The target was a YD repeat-containing protein from Gammaproteobacteria.

Target sequence: MTDERGIRYATWAYDDQGRAISSEHAGGAEKVTVAYNADGSSTVTNALGKRTTYRFQTIQGVRRITAIEGEPSANCPNSNATFTYDDRGLVKTRTDNKGHVTTFDYNERGLEVSRTEAFGTPQARTVTTTWHPMLFLPLTVTEPDRITTYRYDDQGRQLSQSVSQR

Starting nanobody, numbered sequentially along the chain: QVQLVESGGGMVQPGGSLRLSCAASGFLGIISGLSWVRRAPGKGPEWVSTIMWFFGSTDYADSVKGRFTISRDNAKNTLYLQMNSLKPEDTALYYCAKMKELFPYGPEYWGQGTQVTVSS

Predicted starting complex, target first:
């Protein structure tokens, strides 16, 4: 079943408190279920049965995700990440389960202008982005080895994308 | 790939109401946020409100708390903004935006916008 634009409907189920506890496409495709835990975290089980727990903290009046904890397996011990936030509620750091830190910087519009993976190590990798002044479109993305440049028409439709080596 | 199409803008008197709609196509992700962002004449974009797609939690800019309500129809992939007690400073082009996962990362996709004009 689709709406007037051909968009596929999703089927939702809810608990007694009106919170969504499952979502799936027609015929059961891509089913996801949610358990709302007593400690305030939520555990999501995907269609393959993998569990991910999301932990929250209220930061400046907003419930924000501070940890994502993936279920361990024999070939992947876990996929845990933790997050800190700046004064505007934007992600300041992400720390993975191996202790690798990614840092983020934003402009006054809240758009990401820099991220540095492996911060504080010799392997640190910084990606910077400049943004269209009036639209939410990147103009340049600068990586250590290349620059990607985008051009748009007045309506924001992409006219070109080019890559130059650094 | 996600497309977002806003509608429902128009002209209203101060104190009036409007309901904006944003039709989304594509998969939105479990931890993605959908937001309303507005741009007043001569100003840069201002975040208005966000709803977490799956978990349903909402957040509002202080300037609109108590007057605006964000909601969604999950079955139709449609986001709404109910705007009550409208003021002249609410005049702006309103965009629907899909944020990157953990929506503080900035927008991945946005629509063309729908104009809201509040004037006496």
């Amino acid at each position: 079943m689709t709406d007037e634009r051909g968009i596929r409907y999703a089927t939702w189920a809810y608990d007694d408190q009106g919170r969504a506890i499952s979502s799936e496409h027609a015929g059961g495709a891509e089913k996801v279920t949610v358990a709302y835990n007593a400690d305030g975290s939520s555990t999501v089980t995907n269609a393959l049965g993998k569990r991910t727990t999301y932990r929250f903290q209220t930061i400046q009046g907003v419930r924000r995700i501070t940890a994502i904890e993936g279920e361990p397996s024999a070939n992947c011990p876990n996929s845990n990440a933790t997050f800190t936030y700046d004064d505007r509620g934007l992600v300041k750091t992400r720390t993975d389960n191996k202790g690798h830190v990614t840092t983020f910087d934003y402009n006054e519009r809240g758009l990401e202008v820099s991220r540095t993976e492996a911060f504080g190590t010799p392997q640190a990798r910084t990606v910077t982005t400049t943004w269209h002044p009036m639209l939410f479109l990147p103009l340049t993305v600068t990586e250590p080895d290349r620059i990607t440049t985008y051009r748009y028409d007045d309506q924001g439709r992409q006219l070109s994308q080019s890559v130059s080596q650094r | 790939q996600v497309q977002l199409v806003e509608s429902g803008g128009g002209m209203v008197q101060p104190g009036g109401s409007l309901r904006l709609s944003c039709a989304a196509s594509g998969f939105l992700g479990i931890i993605s946020g959908l937001s309303w962002v507005r741009r007043a004449p001569g100003k840069g974009p201002e975040w208005v409100s966000t709803i977490m797609w799956f978990f349903g939690s909402t957040d509002y800019a202080d300037s609109v708390k108590g007057r605006f309500t964000i909601s969604r129809d999950n079955a139709k992939n449609t986001l709404y903004l109910q705007m009550n007690s409208l003021k002249p400073e609410d005049t702006a082009l309103y965009y629907c935006a899909k944020m990157k996962e953990l929506f503080p990362y900035g927008p991945e996709y946005w629509g063309q916008g729908t104009q809201v004009t509040v004037s006496s």

All structures here were computed, and every verdict on binding came from a prediction about the interface, not a measurement.

## Round 1: F55→V

Replacing F55 in the binder's CDR2 loop with valine sharply decreased predicted affinity. The phenylalanine had rested against the target's S42, V44, Y54 and F56, whereas the variant could not be placed reliably on the target. Valine is also hydrophobic, but it was probably too short to cover this partly aromatic patch.

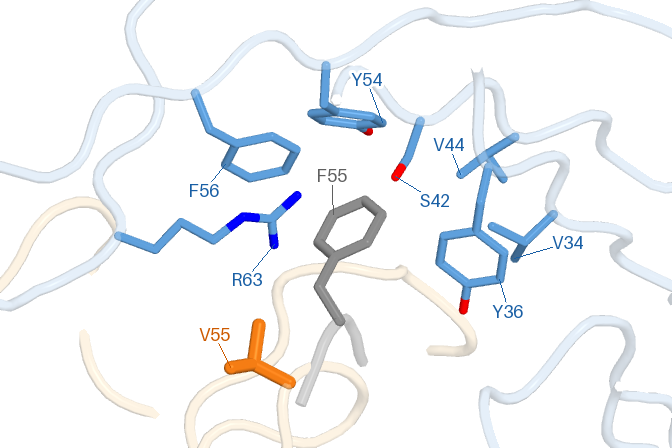
F55→V, with the old side chain in gray, the new one in orange and target residues, including S42, V44, Y54 and F56, in blue. These views use one predicted model apiece and draw its polar contacts as dashes; the description keeps to bonds found in a majority of the models.

## Round 2: F54→S

One position earlier in CDR2, F54→S left predicted affinity about the same. The ring had touched the target's W12, S22, S23 and V34. Serine made no lasting contact, and the binder settled into a different pose, which made the ring's own contribution hard to judge. The starting design was kept.

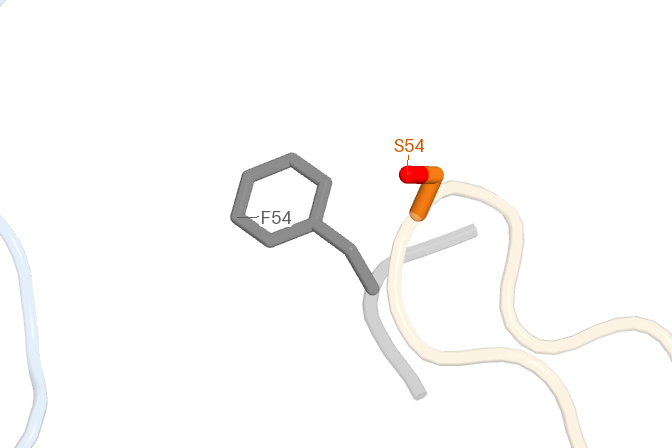
F54→S, with the old binder laid onto the new pose and no target residue close enough to be drawn.

## Round 3: D59→A

The CDR2 replacement D59→A underperformed the starting design in silico. Aspartate had sat against the target's V62 and formed a salt bridge with R64. Alanine has no charge to offer that arginine, which may explain the decline, although the variant gave no trustworthy pose in which to check.

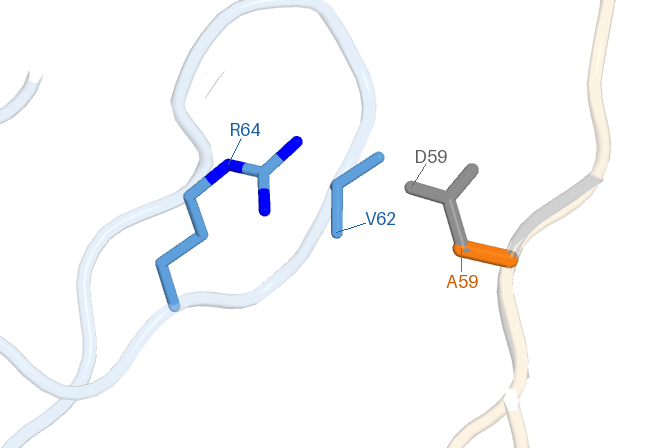
D59→A beside the target's V62 and R64, with the variant laid onto the earlier design's pose.

## Round 4: W53→I

W53→I, also in CDR2, was expected to hurt binding badly. The binder's tryptophan had leaned on the target's W12, and with isoleucine no convincing complex emerged. Two tryptophans can share a broad surface that a small, branched side chain would plausibly struggle to reproduce.

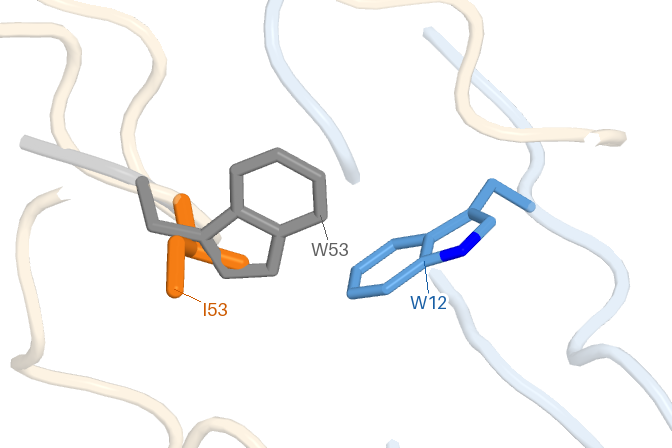
W53→I next to the target's W12.

## Round 5: Y105→I

In the binder's CDR3 loop, Y105→I brought a large decrease in predicted affinity. Tyrosine had contacted the target's V91 and F104, while the placement of the isoleucine variant was uncertain. Hydrophobic character alone was apparently not enough here, and the starting design remained the best so far.

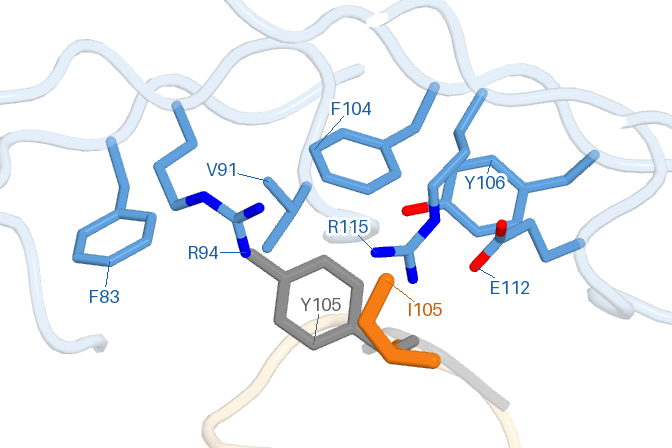
Y105→I, with the variant laid onto the earlier design's pose, near target residues including V91, F104 and Y106.

## Round 6: Y105→R

At the same position, Y105→R outperformed the starting design in silico by a wide margin. Arginine left the tyrosine's partners, V91 and F104, and lay against the target's loop residues L90 and G110. Elsewhere, the binder's F103 picked up the contact with V91, and its framework residue P45 reached the target's M134.

The long, flexible side chain may have suited these loops while letting a neighboring ring take over the hydrophobic site. This variant became the best design so far, and R105 was carried forward.

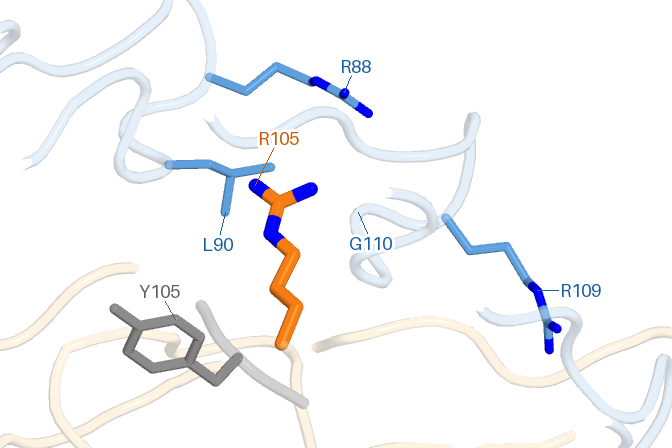
Y105→R among the target's R88, L90, R109 and G110, with the old binder laid onto the new pose.

## Round 7: F55→M

Back in CDR2, F55→M greatly decreased predicted affinity relative to the new best design. There, the phenylalanine had nestled among the target's Y36, S42, Y54 and F56; with methionine, no dependable pose was found. Methionine has more reach than valine, so the result suggested that the flat, rigid ring mattered as well as length.

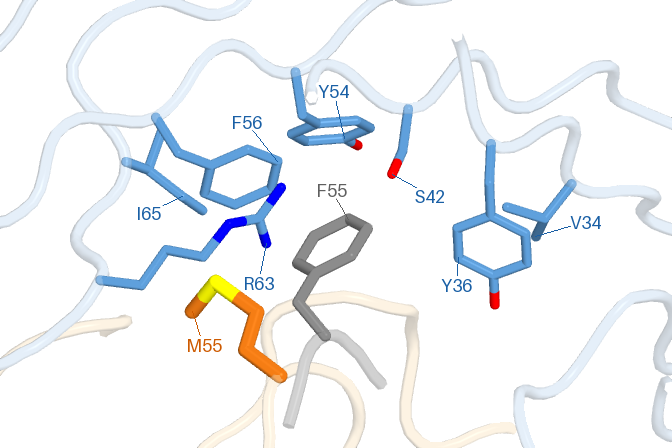
F55→M with nearby target residues, including Y36, S42, Y54 and F56.

## Round 8: S57→D

With S57→D in CDR2, predicted affinity increased. Serine had touched the target's R63 and hydrogen-bonded to its backbone. Aspartate stayed against the same residue but exchanged the hydrogen bond for a salt bridge.

The charge pairing seemed to outweigh losses elsewhere, as the binder's M52 parted from the target's I65 and the binder's F54 from S23. D57 joined R105 in the best design so far.

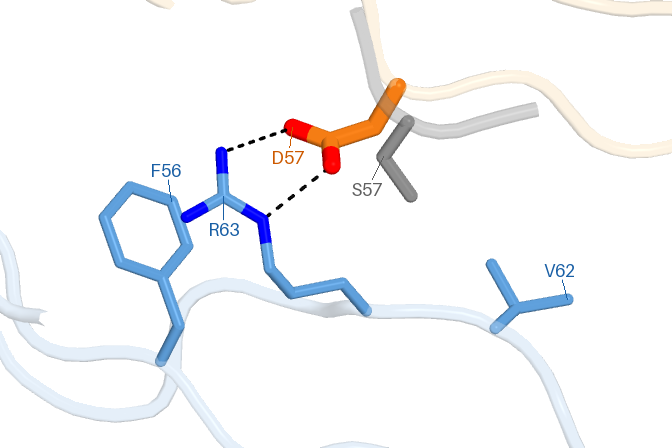
S57→D beside the target's F56, V62 and R63.

## Round 9: F55→S

The replacement F55→S underperformed severely in silico. In the best design so far, this CDR2 ring had met the target's S42, Y54 and F56, but the serine variant had no clear way of sitting on the target. A small polar side chain would be likely to leave that aromatic surface uncovered.

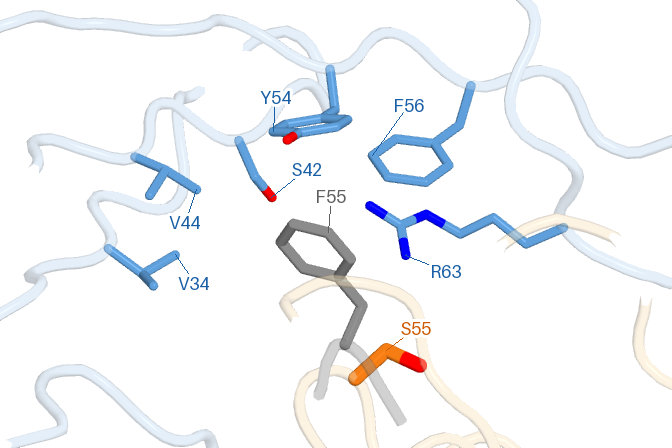
F55→S facing target residues that include S42, Y54 and F56.

## Round 10: F54→L

F54→L made little difference to predicted affinity. Leucine preserved this CDR2 position's contacts with the target's W12 and V34 and gave up V32, which the binder's I30 touched instead. Together with the serine result, this suggested that position 54 did not need an aromatic ring. The replacement was not kept.

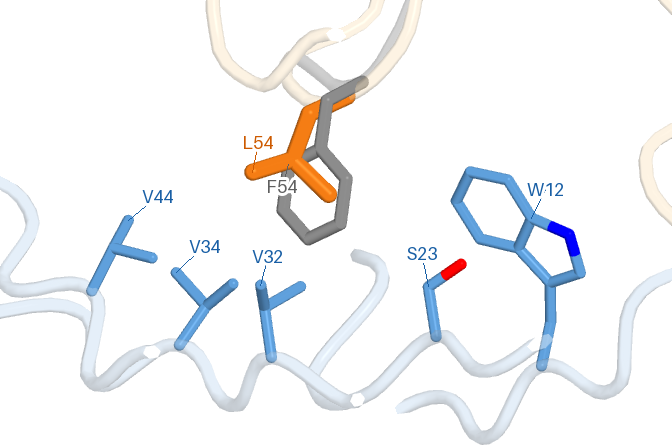
F54→L near the target's W12, S23, V32, V34 and V44.

## Round 11: F55→Y

Adding a hydroxyl to the neighboring CDR2 ring, through F55→Y, was expected to hurt binding greatly. Phenylalanine had fitted against the target's S42, Y54 and F56, yet the tyrosine variant could not be positioned with confidence. The site may have lacked either room for the hydroxyl or a hydrogen-bonding partner for it.

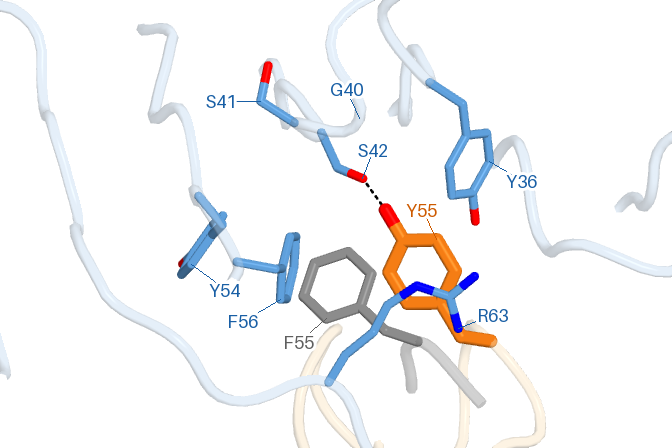
F55→Y among target residues including Y36, S42, Y54 and F56.

## Round 12: F103→Q

In CDR3, F103→Q performed about as well in silico as the best design so far. Phenylalanine had made hydrophobic contact with the target's V91 and F104. Glutamine instead lay against the target's Y106 and hydrogen-bonded to it. One kind of interaction seemed to compensate for the other, and F103 stayed.

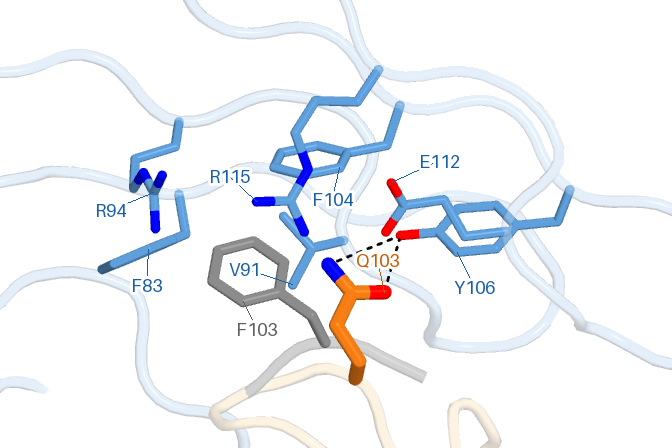
F103→Q with surrounding target residues, including V91, F104 and Y106.

## Round 13: G106→Q

Further along CDR3, G106→Q increased predicted affinity. Glycine, with no side chain, had made no consistent contact, whereas glutamine reached the target's L111 and W131. Although its tip is polar, glutamine has a carbon stem that can rest on nonpolar neighbors, and covering this extra surface probably supplied the gain.

There were apparent costs. The binder's F55 and F103 lost touch with the target's Y54 and V91, respectively, and its K100 came close to the target's similarly charged R115. Q106 was carried forward with D57 and R105.

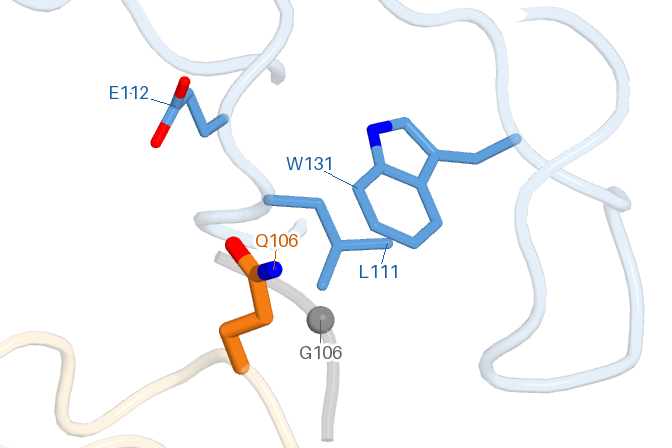
G106→Q beside the target's L111, E112 and W131.

## Round 14: I31→F

The CDR1 replacement I31→F underperformed the updated design in silico. Both side chains touched the target's Y54 and I65, so the differences lay elsewhere. The binder's F55 lost the target's F56, its L102 lost I65 and its Q106 lost W131.

New contacts, from the binder's F54 to I21 and S22 and from its F103 to V91, did not make up the difference. The bulkier ring may have nudged the binder out of a better overall fit.

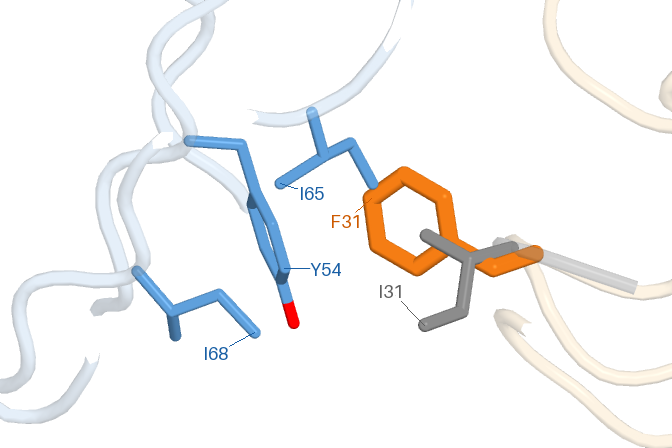
I31→F next to the target's Y54, I65 and I68.

## Round 15: R105→F

R105→F in CDR3 was expected to hurt binding. Phenylalanine kept the contacts with the target's L90 and G110, but it could not supply the hydrogen bond that arginine by then made to the backbone of R88.

The neighbors shifted too. The binder's Q106 left L111 and W131 for a hydrogen bond with the target's E112, its F103 traded the target's Y106 for V91, and its F55 regained Y54. Arginine's polar tip may have helped hold CDR3 in place, and R105 was retained.

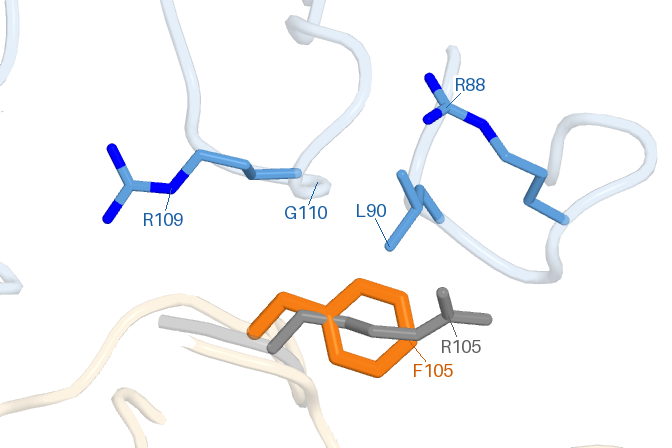
R105→F among the target's R88, L90, R109 and G110.

## Round 16: G26→N

After G26→N in CDR1, predicted affinity was essentially unchanged. Glycine had no stable partner on the target, and asparagine only grazed I7. The binder's F55 recovered its contact with the target's Y54, without evident benefit. Position 26 seemed too peripheral to matter much, and the replacement was not adopted.

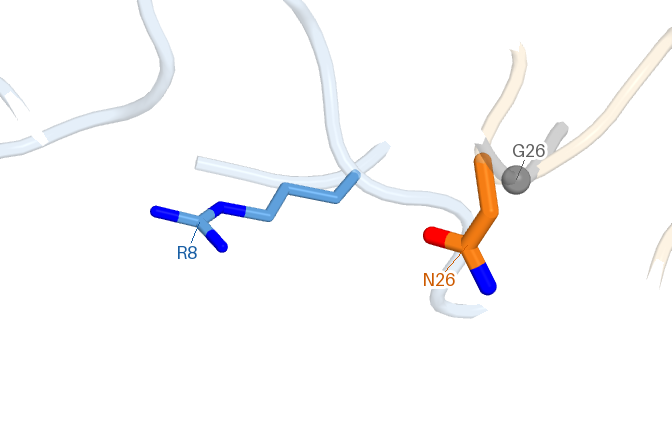
G26→N near the target's R8.

## Round 17: F27→T

The adjacent CDR1 replacement, F27→T, was expected neither to help nor to hurt. Neither side chain engaged the target consistently, which probably explained the tolerance for such a change in size. The binder's R105 came near the positive charge of the target's R88, with no clear penalty. The best design so far kept F27.

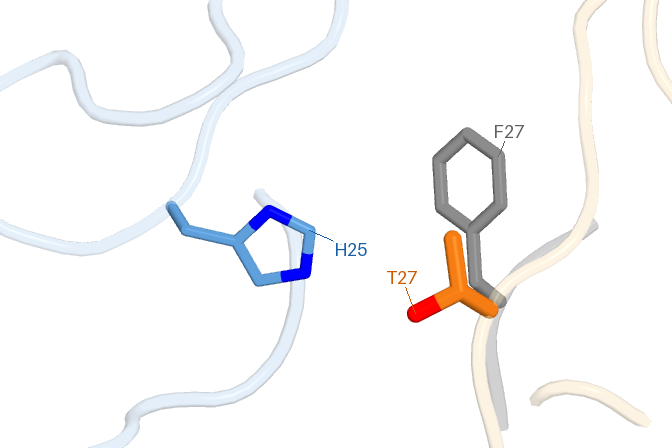
F27→T near the target's H25.

## Round 18: D59→Y

In CDR2, D59→Y decreased predicted affinity steeply. Tyrosine lay against the target's V62 and R64 and hydrogen-bonded to the backbone of R63, but the aspartate's salt bridge with R64 was gone. The binder's D57 also stopped resting against R63.

Further away, the binder's F55 swapped the target's Y36 for Y54, its F54 gained V32, and its R105 approached the like-charged R88. As with alanine, losing the negative charge was a likely cause, and the added bulk may have compounded it by disturbing D57.

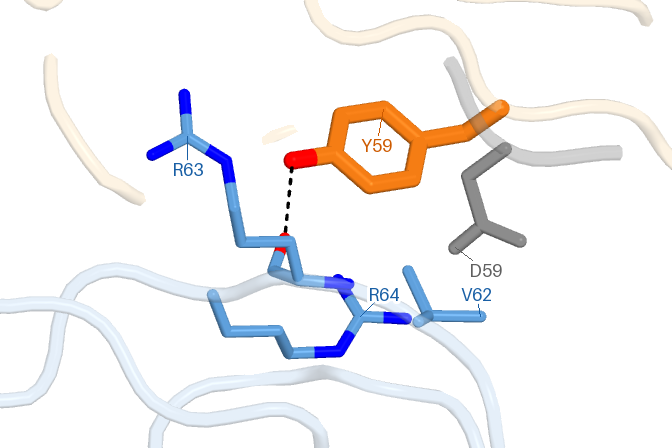
D59→Y beside the target's V62, R63 and R64.

## What the predictions favored

The best design overall combined S57→D, Y105→R and G106→Q. It far outperformed the starting nanobody in silico, and its interface was predicted with confidence.

Final sequence: QVQLVESGGGMVQPGGSLRLSCAASGFLGIISGLSWVRRAPGKGPEWVSTIMWFFGDTDYADSVKGRFTISRDNAKNTLYLQMNSLKPEDTALYYCAKMKELFPRQPEYWGQGTQVTVSS

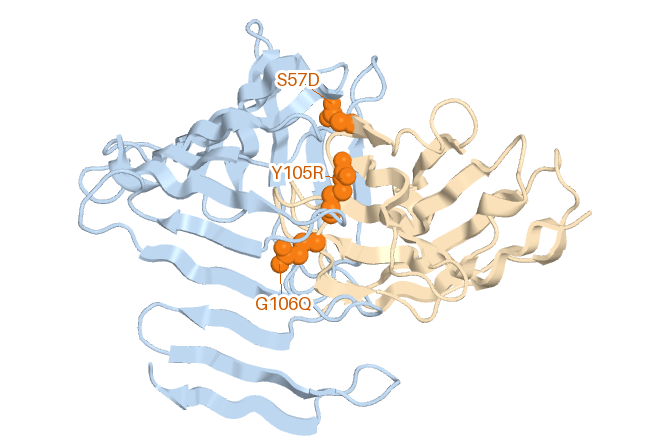
The whole final complex, with the target in pale blue, the binder in pale orange and the side chains that differ from the start as orange spheres.

In CDR2, the predictions favored phenylalanine at binder position 55, against the target's Y36, S42 and F56, and aspartates at 57 and 59, paired with the target's R63 and R64. They also preferred tryptophan to isoleucine at 53, although its contact with W12 was absent from the final model. In CDR1, isoleucine at 31 suited the target's Y54 and I65 better than a larger ring did.

In CDR3, they favored long side chains with polar ends. Arginine at 105 lay along the target's L90 and G110 and bonded to the backbone of R88, while glutamine at 106 covered L111 and W131. The binder's L102, P104 and P107 and framework residues such as P45 and W110 added hydrophobic contact, but were never varied.

Binder positions 26, 27, 54 and 103 tolerated the replacements tried without gaining from them. For predicted affinity, the changes to avoid were removing the charge at 59, putting a hydrophobic residue in place of R105, enlarging I31, shrinking W53 and replacing F55, even with something as similar as tyrosine.